Nanobody variants against a Paenibacillus RelE/ParE family toxin

The target is a type II toxin-antitoxin system RelE/ParE family toxin from Paenibacillus: MAEIIFYYTVKGNSEVDDFLQLLDDKAVCGDMKAEKHLEDIDYTFQRVEDGMPHSRPLRGGLYELRPGRLRILYFRWQGKLVLLTVFQKSTQ

The starting nanobody, numbered sequentially along its chain: EVQLVESGGGVVQPGRSLRLSCAASGFSISTWYMHWVRQAPGKGLEWIGNINRGGNANYNPSLKSLVTISRDDSTNTLYLQMNSLRAEDTAIYYCARSLRKVDPSDSYYYSWGKGTLVTVSS

This is the structural model for those sequences.
Amino acid sequence: MAEIIFYYTVKGNSEVDDFLQLLDDKAVCGDMKAEKHLEDIDYTFQRVEDGMPHSRPLRGGLYELRPGRLRILYFRWQGKLVLLTVFQKSTQ
Amino acid sequence: EVQLVESGGGVVQPGRSLRLSCAASGFSISTWYMHWVRQAPGKGLEWIGNINRGGNANYNPSLKSLVTISRDDSTNTLYLQMNSLRAEDTAIYYCARSLRKVDPSDSYYYSWGKGTLVTVSS
Repeated sequence: MAEIIFYYTVKGNSEVDDFLQLLDDKAVCGDMKAEKHLEDIDYTFQRVEDGMPHSRPLRGGLYELRPGRLRILYFRWQGKLVLLTVFQKSTQ
Repeated sequence: EVQLVESGGGVVQPGRSLRLSCAASGFSISTWYMHWVRQAPGKGLEWIGNINRGGNANYNPSLKSLVTISRDDSTNTLYLQMNSLRAEDTAIYYCARSLRKVDPSDSYYYSWGKGTLVTVSS
């Protein structure tokens, strides 16, 4: 089982936390794309915690979670997944 | 393993107060939105409120004068304080973890406890 935490800069900012808040604000206003993104992320986090992530290793000890059209980059630290950043897939 | 275990339920007289606990393991409650939800006999789920990642609580407007949500990050425990209990507060009380700050009808909550029964009866 793996615990998910967010990476925070020295100023206390997290790109992933900020993106989640943006999606939630949009979903409250009826944005169905944002709602779908939240569903995909929720499912993906559940799989991580169940030990069955849909992830891909990258170089330099980085990994990529694949919630739908989104990608979340993370690294492993002390049995945890530390989420760095999130972006929308723009290629094939 | 992610687990949520509610406790503190039982039979209580009208007008009294009760504090429920939700002990979490396998994750840090400060990384998620933590919610309290209840279900009265024969009724749907009713969102009570949540506490956000920054520790600020938000409440169902119809209940906010009667409840207080707090958490203790050092013990990884969520709390629900209920005051001036009435018969209509009889319900199974659940804690839940999610990515969402609102939407008590949303089935996207990742993890739920098994609930603790509160019966308000004389």

All structures and effects on binding described here come from computation, not from experiment.

1. Problem: Binder L99 rests on target I41, D42 and F45, while binder Y110 contacts target F45 and Q46 and hydrogen-bonds to E49. Where does L99->N + Y110->W stand in predicted binding relative to the starting sequence? Solution: Behind it, so the start remains the parent sequence. No reliable pose emerges. Polar asparagine may suit the hydrophobic I41 and F45 poorly, but the bulkier tryptophan could also contribute.

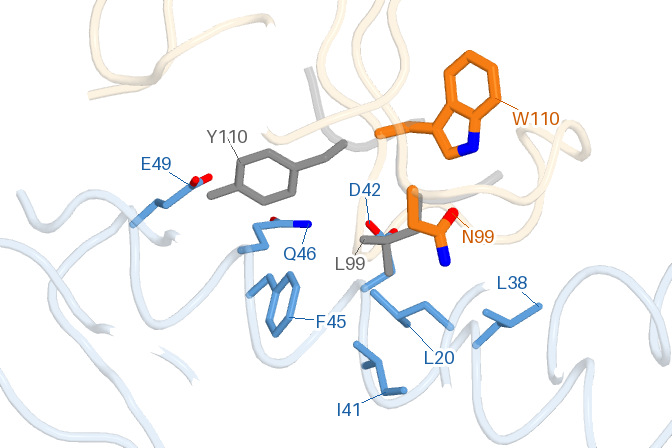
L99->N + Y110->W is overlaid on the parent pose near target I41, D42, F45 and E49, with old side chains gray, new ones orange and target residues blue. Only one of the repeated predictions is pictured each time, with dashes for its possible hydrogen bonds; some don't hold up in repeat predictions, and the text doesn't count them.

2. Problem: The backbone of binder S28 hydrogen-bonds to target E3, and binder R100 forms a salt bridge with target E35 and leans on L38. Does S28->V + R100->P improve modelled binding? Solution: No, it is predicted to bind worse, and its placement is uncertain. Proline removes a positive charge and restricts the CDR3 backbone, either of which might matter, though valine's share is unknown.

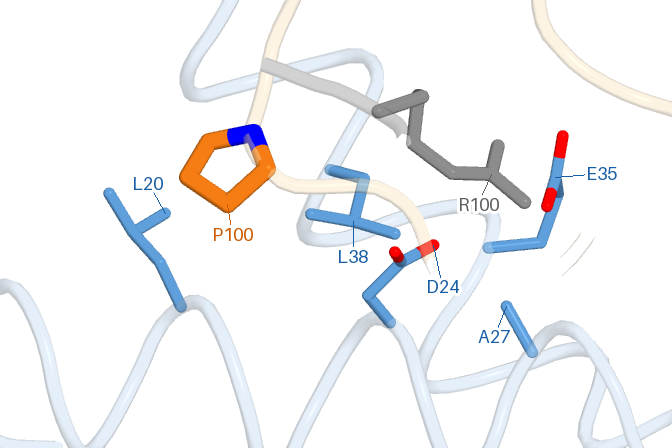
R100->P is overlaid on the parent pose near target D24, E35 and L38.

3. Problem: Binder F27 only grazes target E3, and binder Y108 brushes target E35, E39 and D42. Is F27->E + Y108->H expected to strengthen binding? Solution: No, the prediction is weaker binding, with no dependable pose. Such light contacts explain little, although a glutamate near target E3 could be repelled.

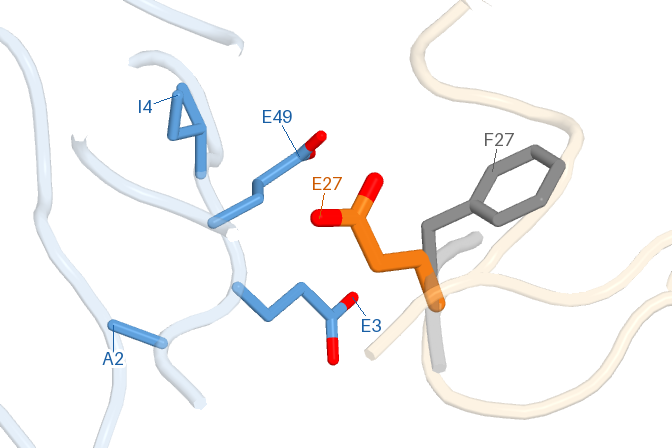
F27->E is superimposed on the parent pose beside target E3, I4 and E49.

4. Problem: Binder G26 and F27, in CDR1, both skim target E3. How does G26->N + F27->P affect computed affinity? Solution: There is no discernible predicted effect, and the parent sequence stays. Binder N26 grazes target M1 and binder P27 sits against target E3 and E49, but binder S28 loses its backbone hydrogen bond to target E3. Gains and losses may cancel.

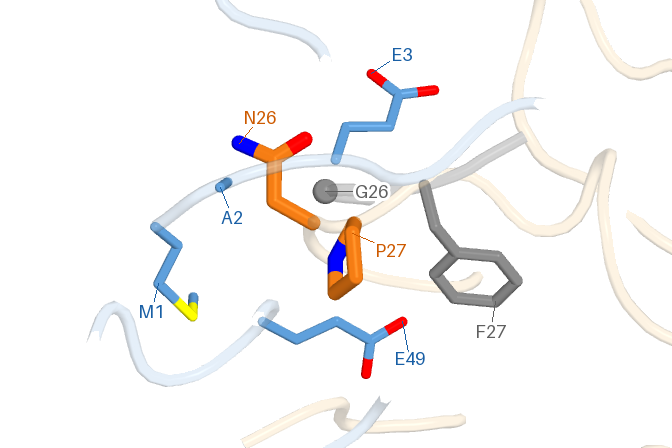
G26->N + F27->P is shown with target M1, A2, E3 and E49.

5. Problem: Binder K101 makes a backbone hydrogen bond to target D24 and a salt bridge with D25; binder Y110 meets target F45, Q46 and E49. If K101->D + Y110->F were the only difference from the parent sequence, would predicted binding remain the same? Solution: No, it would decrease. The new contacts cannot be assigned reliably. Aspartate beside two target aspartates plausibly causes repulsion, but the tyrosine hydroxyl disappears at the same time.

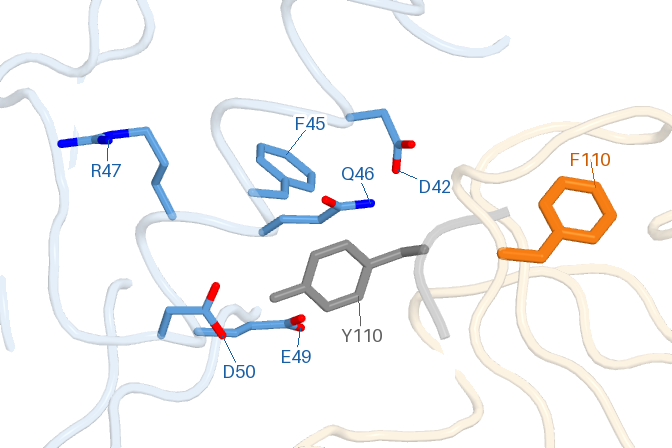
Y110->F is shown with target D42, F45, Q46 and E49.

6. Problem: Binder S30, in CDR1, has no lasting contact with the target. Where does S30->T stand against the parent sequence? Solution: Ahead in predicted binding, so this design becomes the parent sequence. Threonine makes no lasting contact either, leaving the gain unexplained by the interface. Its branched side chain might influence the shape of the loop.

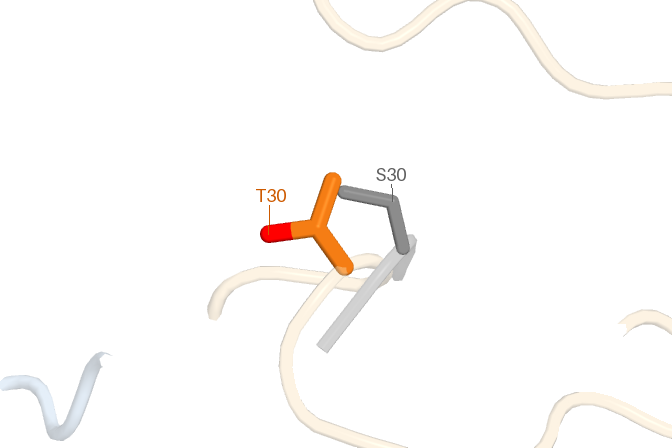
S30->T is shown with no target residue close enough to draw.

7. Problem: Binder R53, in CDR2, lies on target F6 and pairs with D17, while binder R97, in CDR3, pairs with target E49. Does R53->W + R97->Y improve modelled binding? Solution: No, it is predicted to bind far worse, and no trustworthy pose results. Neither aromatic side chain can form a salt bridge, so lost charge pairing is a likely cause, with each position's share unresolved.

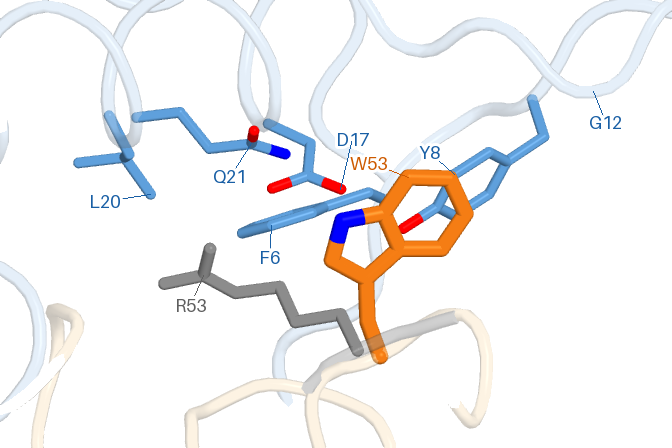
R53->W is overlaid on the parent pose near target F6, D17 and L20.

8. Problem: In CDR3, binder L99 contacts target I41, D42 and F45, and binder Y109 lies against target E39 and D42. Is L99->V + Y109->V expected to strengthen binding? Solution: No, it is predicted to weaken it. The binding arrangement is uncertain. Valine is hydrophobic but shorter than either original residue, so it may fail to reach the target helix from one or both positions.

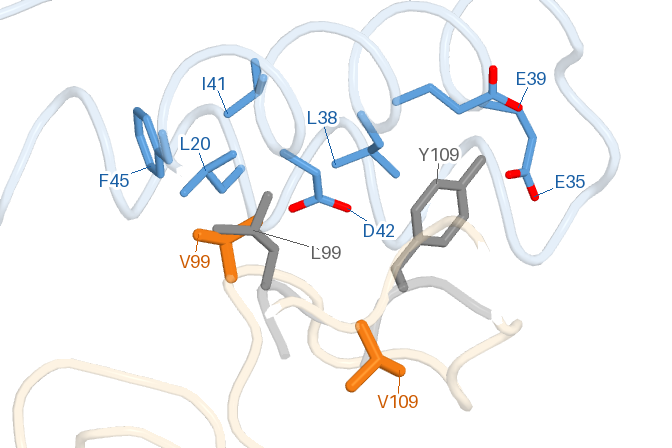
L99->V + Y109->V is shown with target E39, I41, D42 and F45.

9. Problem: In the current parent sequence, binder Y110 no longer holds a consistent target contact. What does Y110->S do to computed affinity? Solution: Predicted affinity increases, and the replacement is carried forward. Binder S110 hydrogen-bonds to target D42, while binder W32 and L99 gain contacts with target D42 and L20, respectively. A small hydroxyl-bearing side chain probably suits the carboxylate and lets neighboring residues settle closer.

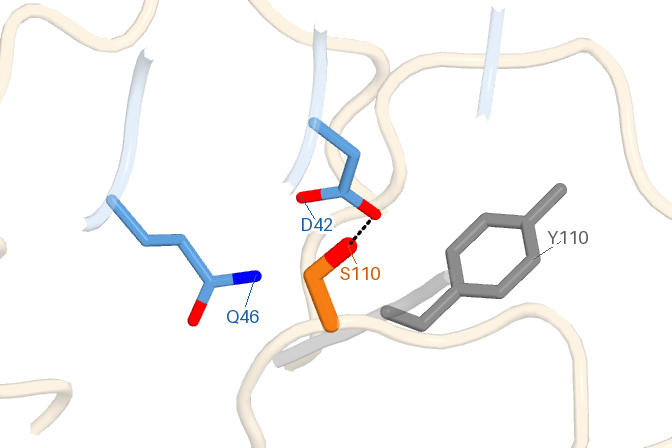
Y110->S is shown beside target D42 and Q46.

10. Problem: Binder W32, in CDR1, covers target D42 and F45 and hydrogen-bonds to E49. With W32->K as the only difference, would predicted binding remain the same? Solution: No, it would decrease. Lysine forms a salt bridge with target E49, but the ring's packing disappears, as does the hydrogen bond from binder S110 to target D42. A charge pair apparently cannot make up for an aromatic surface here.

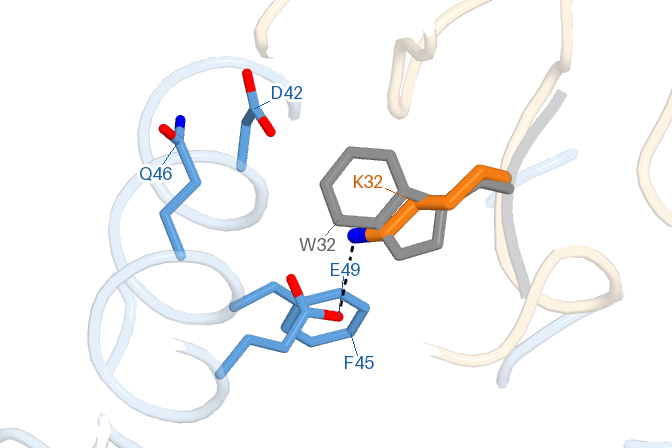
W32->K is shown with target D42, F45, Q46 and E49.

11. Problem: Binder D103 and D106, in CDR3, make no persistent target contacts. Where does D103->P + D106->P stand relative to the parent sequence? Solution: Far ahead in predicted binding, and it becomes the new parent sequence. Neither proline steadily engages the target. However, binder R100 gains a salt bridge with target D24, and binder Y108 packs against and hydrogen-bonds to target E35. Binder Y33 loses a hydrogen bond to target D24, and binder L99 leaves target L20. The prolines may stiffen the loop usefully, and removing two negative charges may ease repulsion from this acidic site; neither replacement can be credited alone.

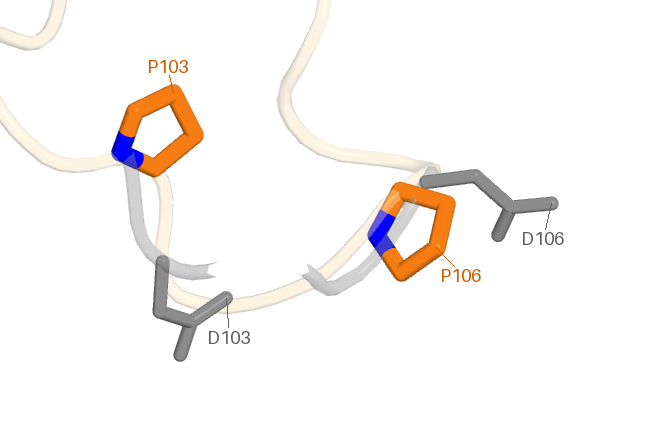
D103->P + D106->P is shown with no target residue near enough to draw.

12. Problem: Binder S28 rests against target E3. Does S28->D improve modelled binding? Solution: No, it is predicted to bind worse. Aspartate reaches target I5 but places its charge close to E3, making repulsion a likely cause. Elsewhere, binder T31 gains a hydrogen bond to the target I4 backbone and binder R100 pairs with target E35, while binder F27, T31 and W32 each lose some packing.

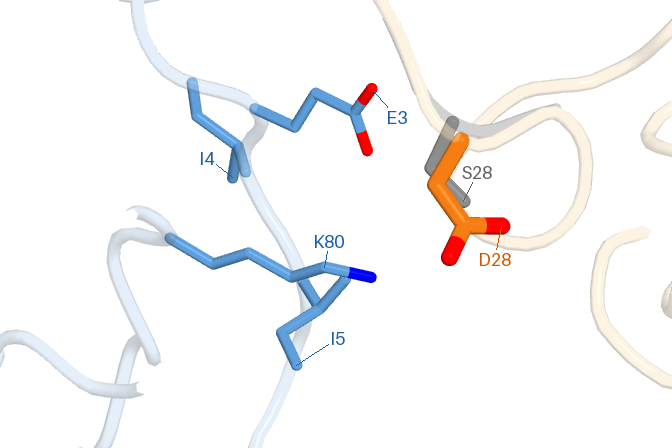
S28->D is shown with target E3, I4, I5 and K80.

13. Problem: Binder T31 sits on target strand residues I5 and F6, and binder L99 on target I41, D42 and F45. Is T31->W + L99->K expected to strengthen binding? Solution: No, predicted binding is far weaker, with no credible pose. Tryptophan may crowd the strand, and lysine may bring a charge into a largely hydrophobic patch. Either could account for the drop.

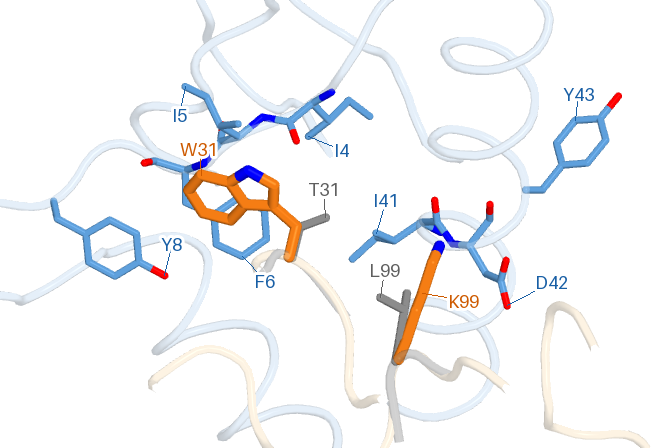
T31->W + L99->K is overlaid on the parent pose near target I5, F6, I41 and D42.

14. Problem: Binder R100 forms a salt bridge with target D24 and lies along L38. How does R100->A affect computed affinity? Solution: Predicted affinity decreases sharply. Alanine scarcely reaches either residue. Binder Y108 also loses its hold on target E35, and binder F27 on target E49, although binder L99 regains target L20. This single replacement suggests that arginine's length and charge help anchor CDR3.

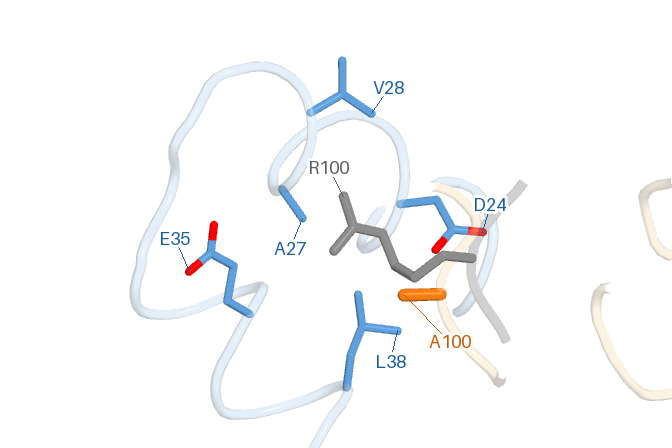
R100->A is shown with target D24, E35 and L38.

15. Problem: Binder S28 touches target E3, and binder Y108 packs against and hydrogen-bonds to target E35. With only S28->T + Y108->N changed, would predicted binding remain the same? Solution: Yes, about the same, so the parent sequence is kept. Binder T28 hydrogen-bonds to target E3 and K80 and contacts I5, whereas binder N108 merely brushes target D42. Binder T31 gains a hydrogen bond to the target I4 backbone, but some CDR1 packing goes. New bonds along the strands may offset the losses.

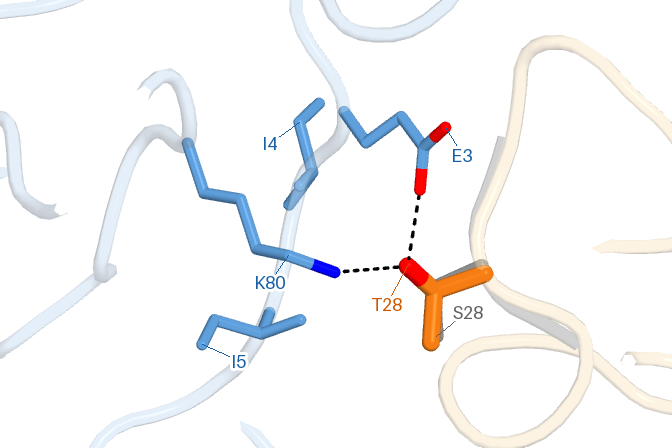
S28->T is shown with target E3, I4, I5 and K80.

16. Problem: Binder R53 contacts target F6, D17 and L20, forming a salt bridge with D17. Where does R53->Y stand against the parent sequence? Solution: Behind it in predicted binding. Tyrosine keeps the packing and adds target Q21, but cannot supply the salt bridge. Binder W32 and R100 gain polar contacts, while binder Y108 loses packing. Positive charge facing target D17 seems to matter more than broader contact.

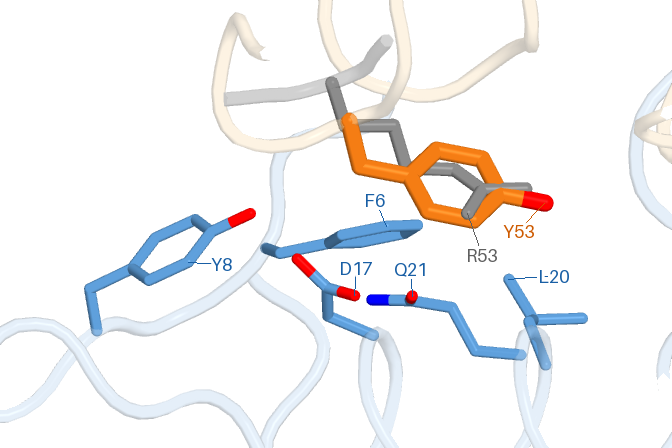
R53->Y is shown with target F6, D17, L20 and Q21.

17. Problem: Binder R53 pairs with target D17 beside F6 and L20, and binder R100 pairs with target D24 while touching L38. Does R53->K + R100->I improve modelled binding? Solution: No, it is predicted to bind far worse, and its pose is unresolved. Lysine retains a positive charge whereas isoleucine does not. Together with design 14, this points toward the loss of binder R100, without showing that lysine is harmless.

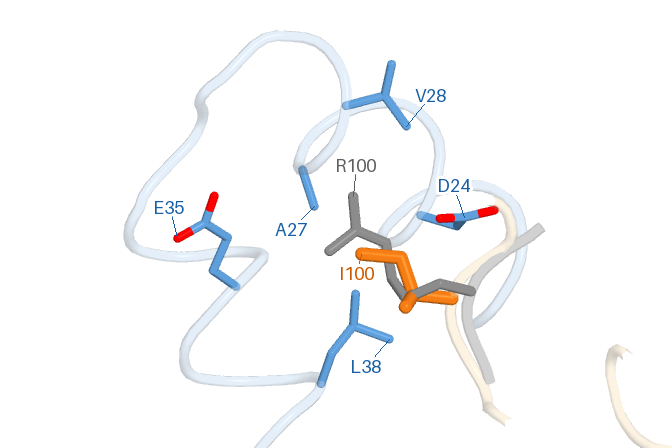
R100->I is superimposed on the parent pose near target D24, E35 and L38.

18. Problem: Binder R97 forms a salt bridge with target E49, and binder S110 hydrogen-bonds to target D42. Is R97->P + S110->N expected to strengthen binding? Solution: No, the prediction is much weaker binding, without a reliable placement. Proline removes the charge and may distort the base of CDR3, while asparagine may fit less well than serine. Their effects cannot be separated.

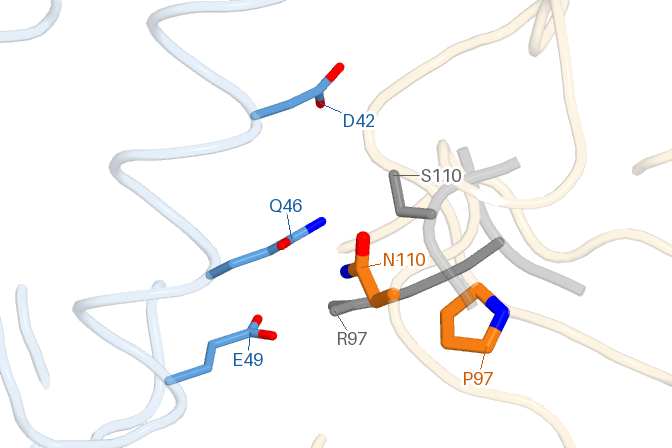
R97->P + S110->N is shown with target D42, Q46 and E49.

19. Problem: Binder S28 contacts target E3, and binder W32 lies over target D42 and F45. What does S28->R + W32->Y do to computed affinity? Solution: Predicted affinity increases, and both replacements are kept. Binder R28 lies along target E3 and I5, while binder Y32 contacts target F45 and hydrogen-bonds to E49. Binder T31 trades packing on target I5 for a hydrogen bond to the I4 backbone, and binder R100 switches its salt bridge from target D24 to E35. Binder L99 regains target L20, and binder F27 leaves target E49. Tyrosine plausibly combines aromatic packing with a well-placed hydroxyl, and arginine may suit its acidic neighbor, but neither is tested alone.

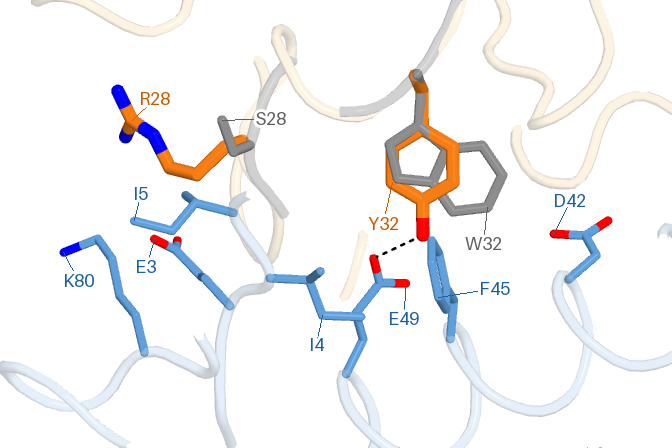
S28->R + W32->Y is shown with target E3, I5, F45 and E49.

Design 19 is the best overall and is predicted to bind far better than the start, with a confidently modelled interface. It carries S28->R + S30->T + W32->Y + D103->P + D106->P + Y110->S.

Its sequence: EVQLVESGGGVVQPGRSLRLSCAASGFRITTYYMHWVRQAPGKGLEWIGNINRGGNANYNPSLKSLVTISRDDSTNTLYLQMNSLRAEDTAIYYCARSLRKVPPSPSYYSSWGKGTLVTVSS

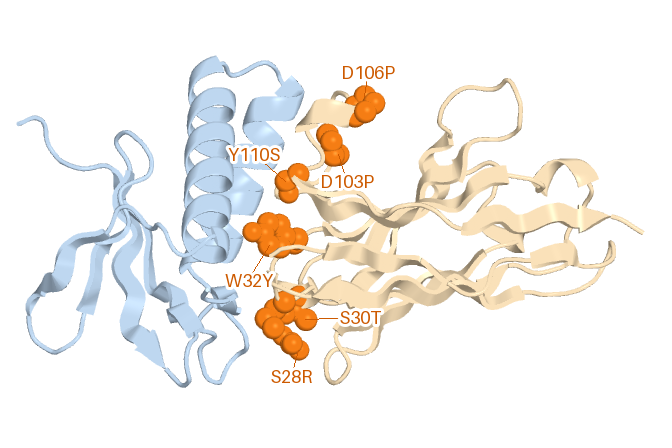
The whole final complex shows the target in pale blue and the binder in pale orange, with side chains that differ from the start as orange spheres.

The predictions favor a binder that meets this target's acidic helices with positive charge and covers the hydrophobic patches among them. Binder R53, R97 and R100 pair with target D17, E49 and E35 (or D24), respectively, with single replacements supporting arginine at 53 and 100. Binder L99 fits against target L20, I41, D42 and F45, and an aromatic ring at binder position 32 covers target F45. Binder R28 and T31 line the strand from target E3 to F6, while binder V2, K101 and Y108 add contacts with target E49, D24 and E35, respectively.

The predictions also favor a small serine at binder position 110, threonine at 30, and prolines together at 103 and 106, although none is among the final design's main contacts. They argue against aspartate at 28, lysine at 32 and uncharged substitutes for the salt-bridging arginines. Replacing binder L99 or adding an acid at binder position 27 or 101 also looks unfavorable, though that evidence comes only from paired replacements.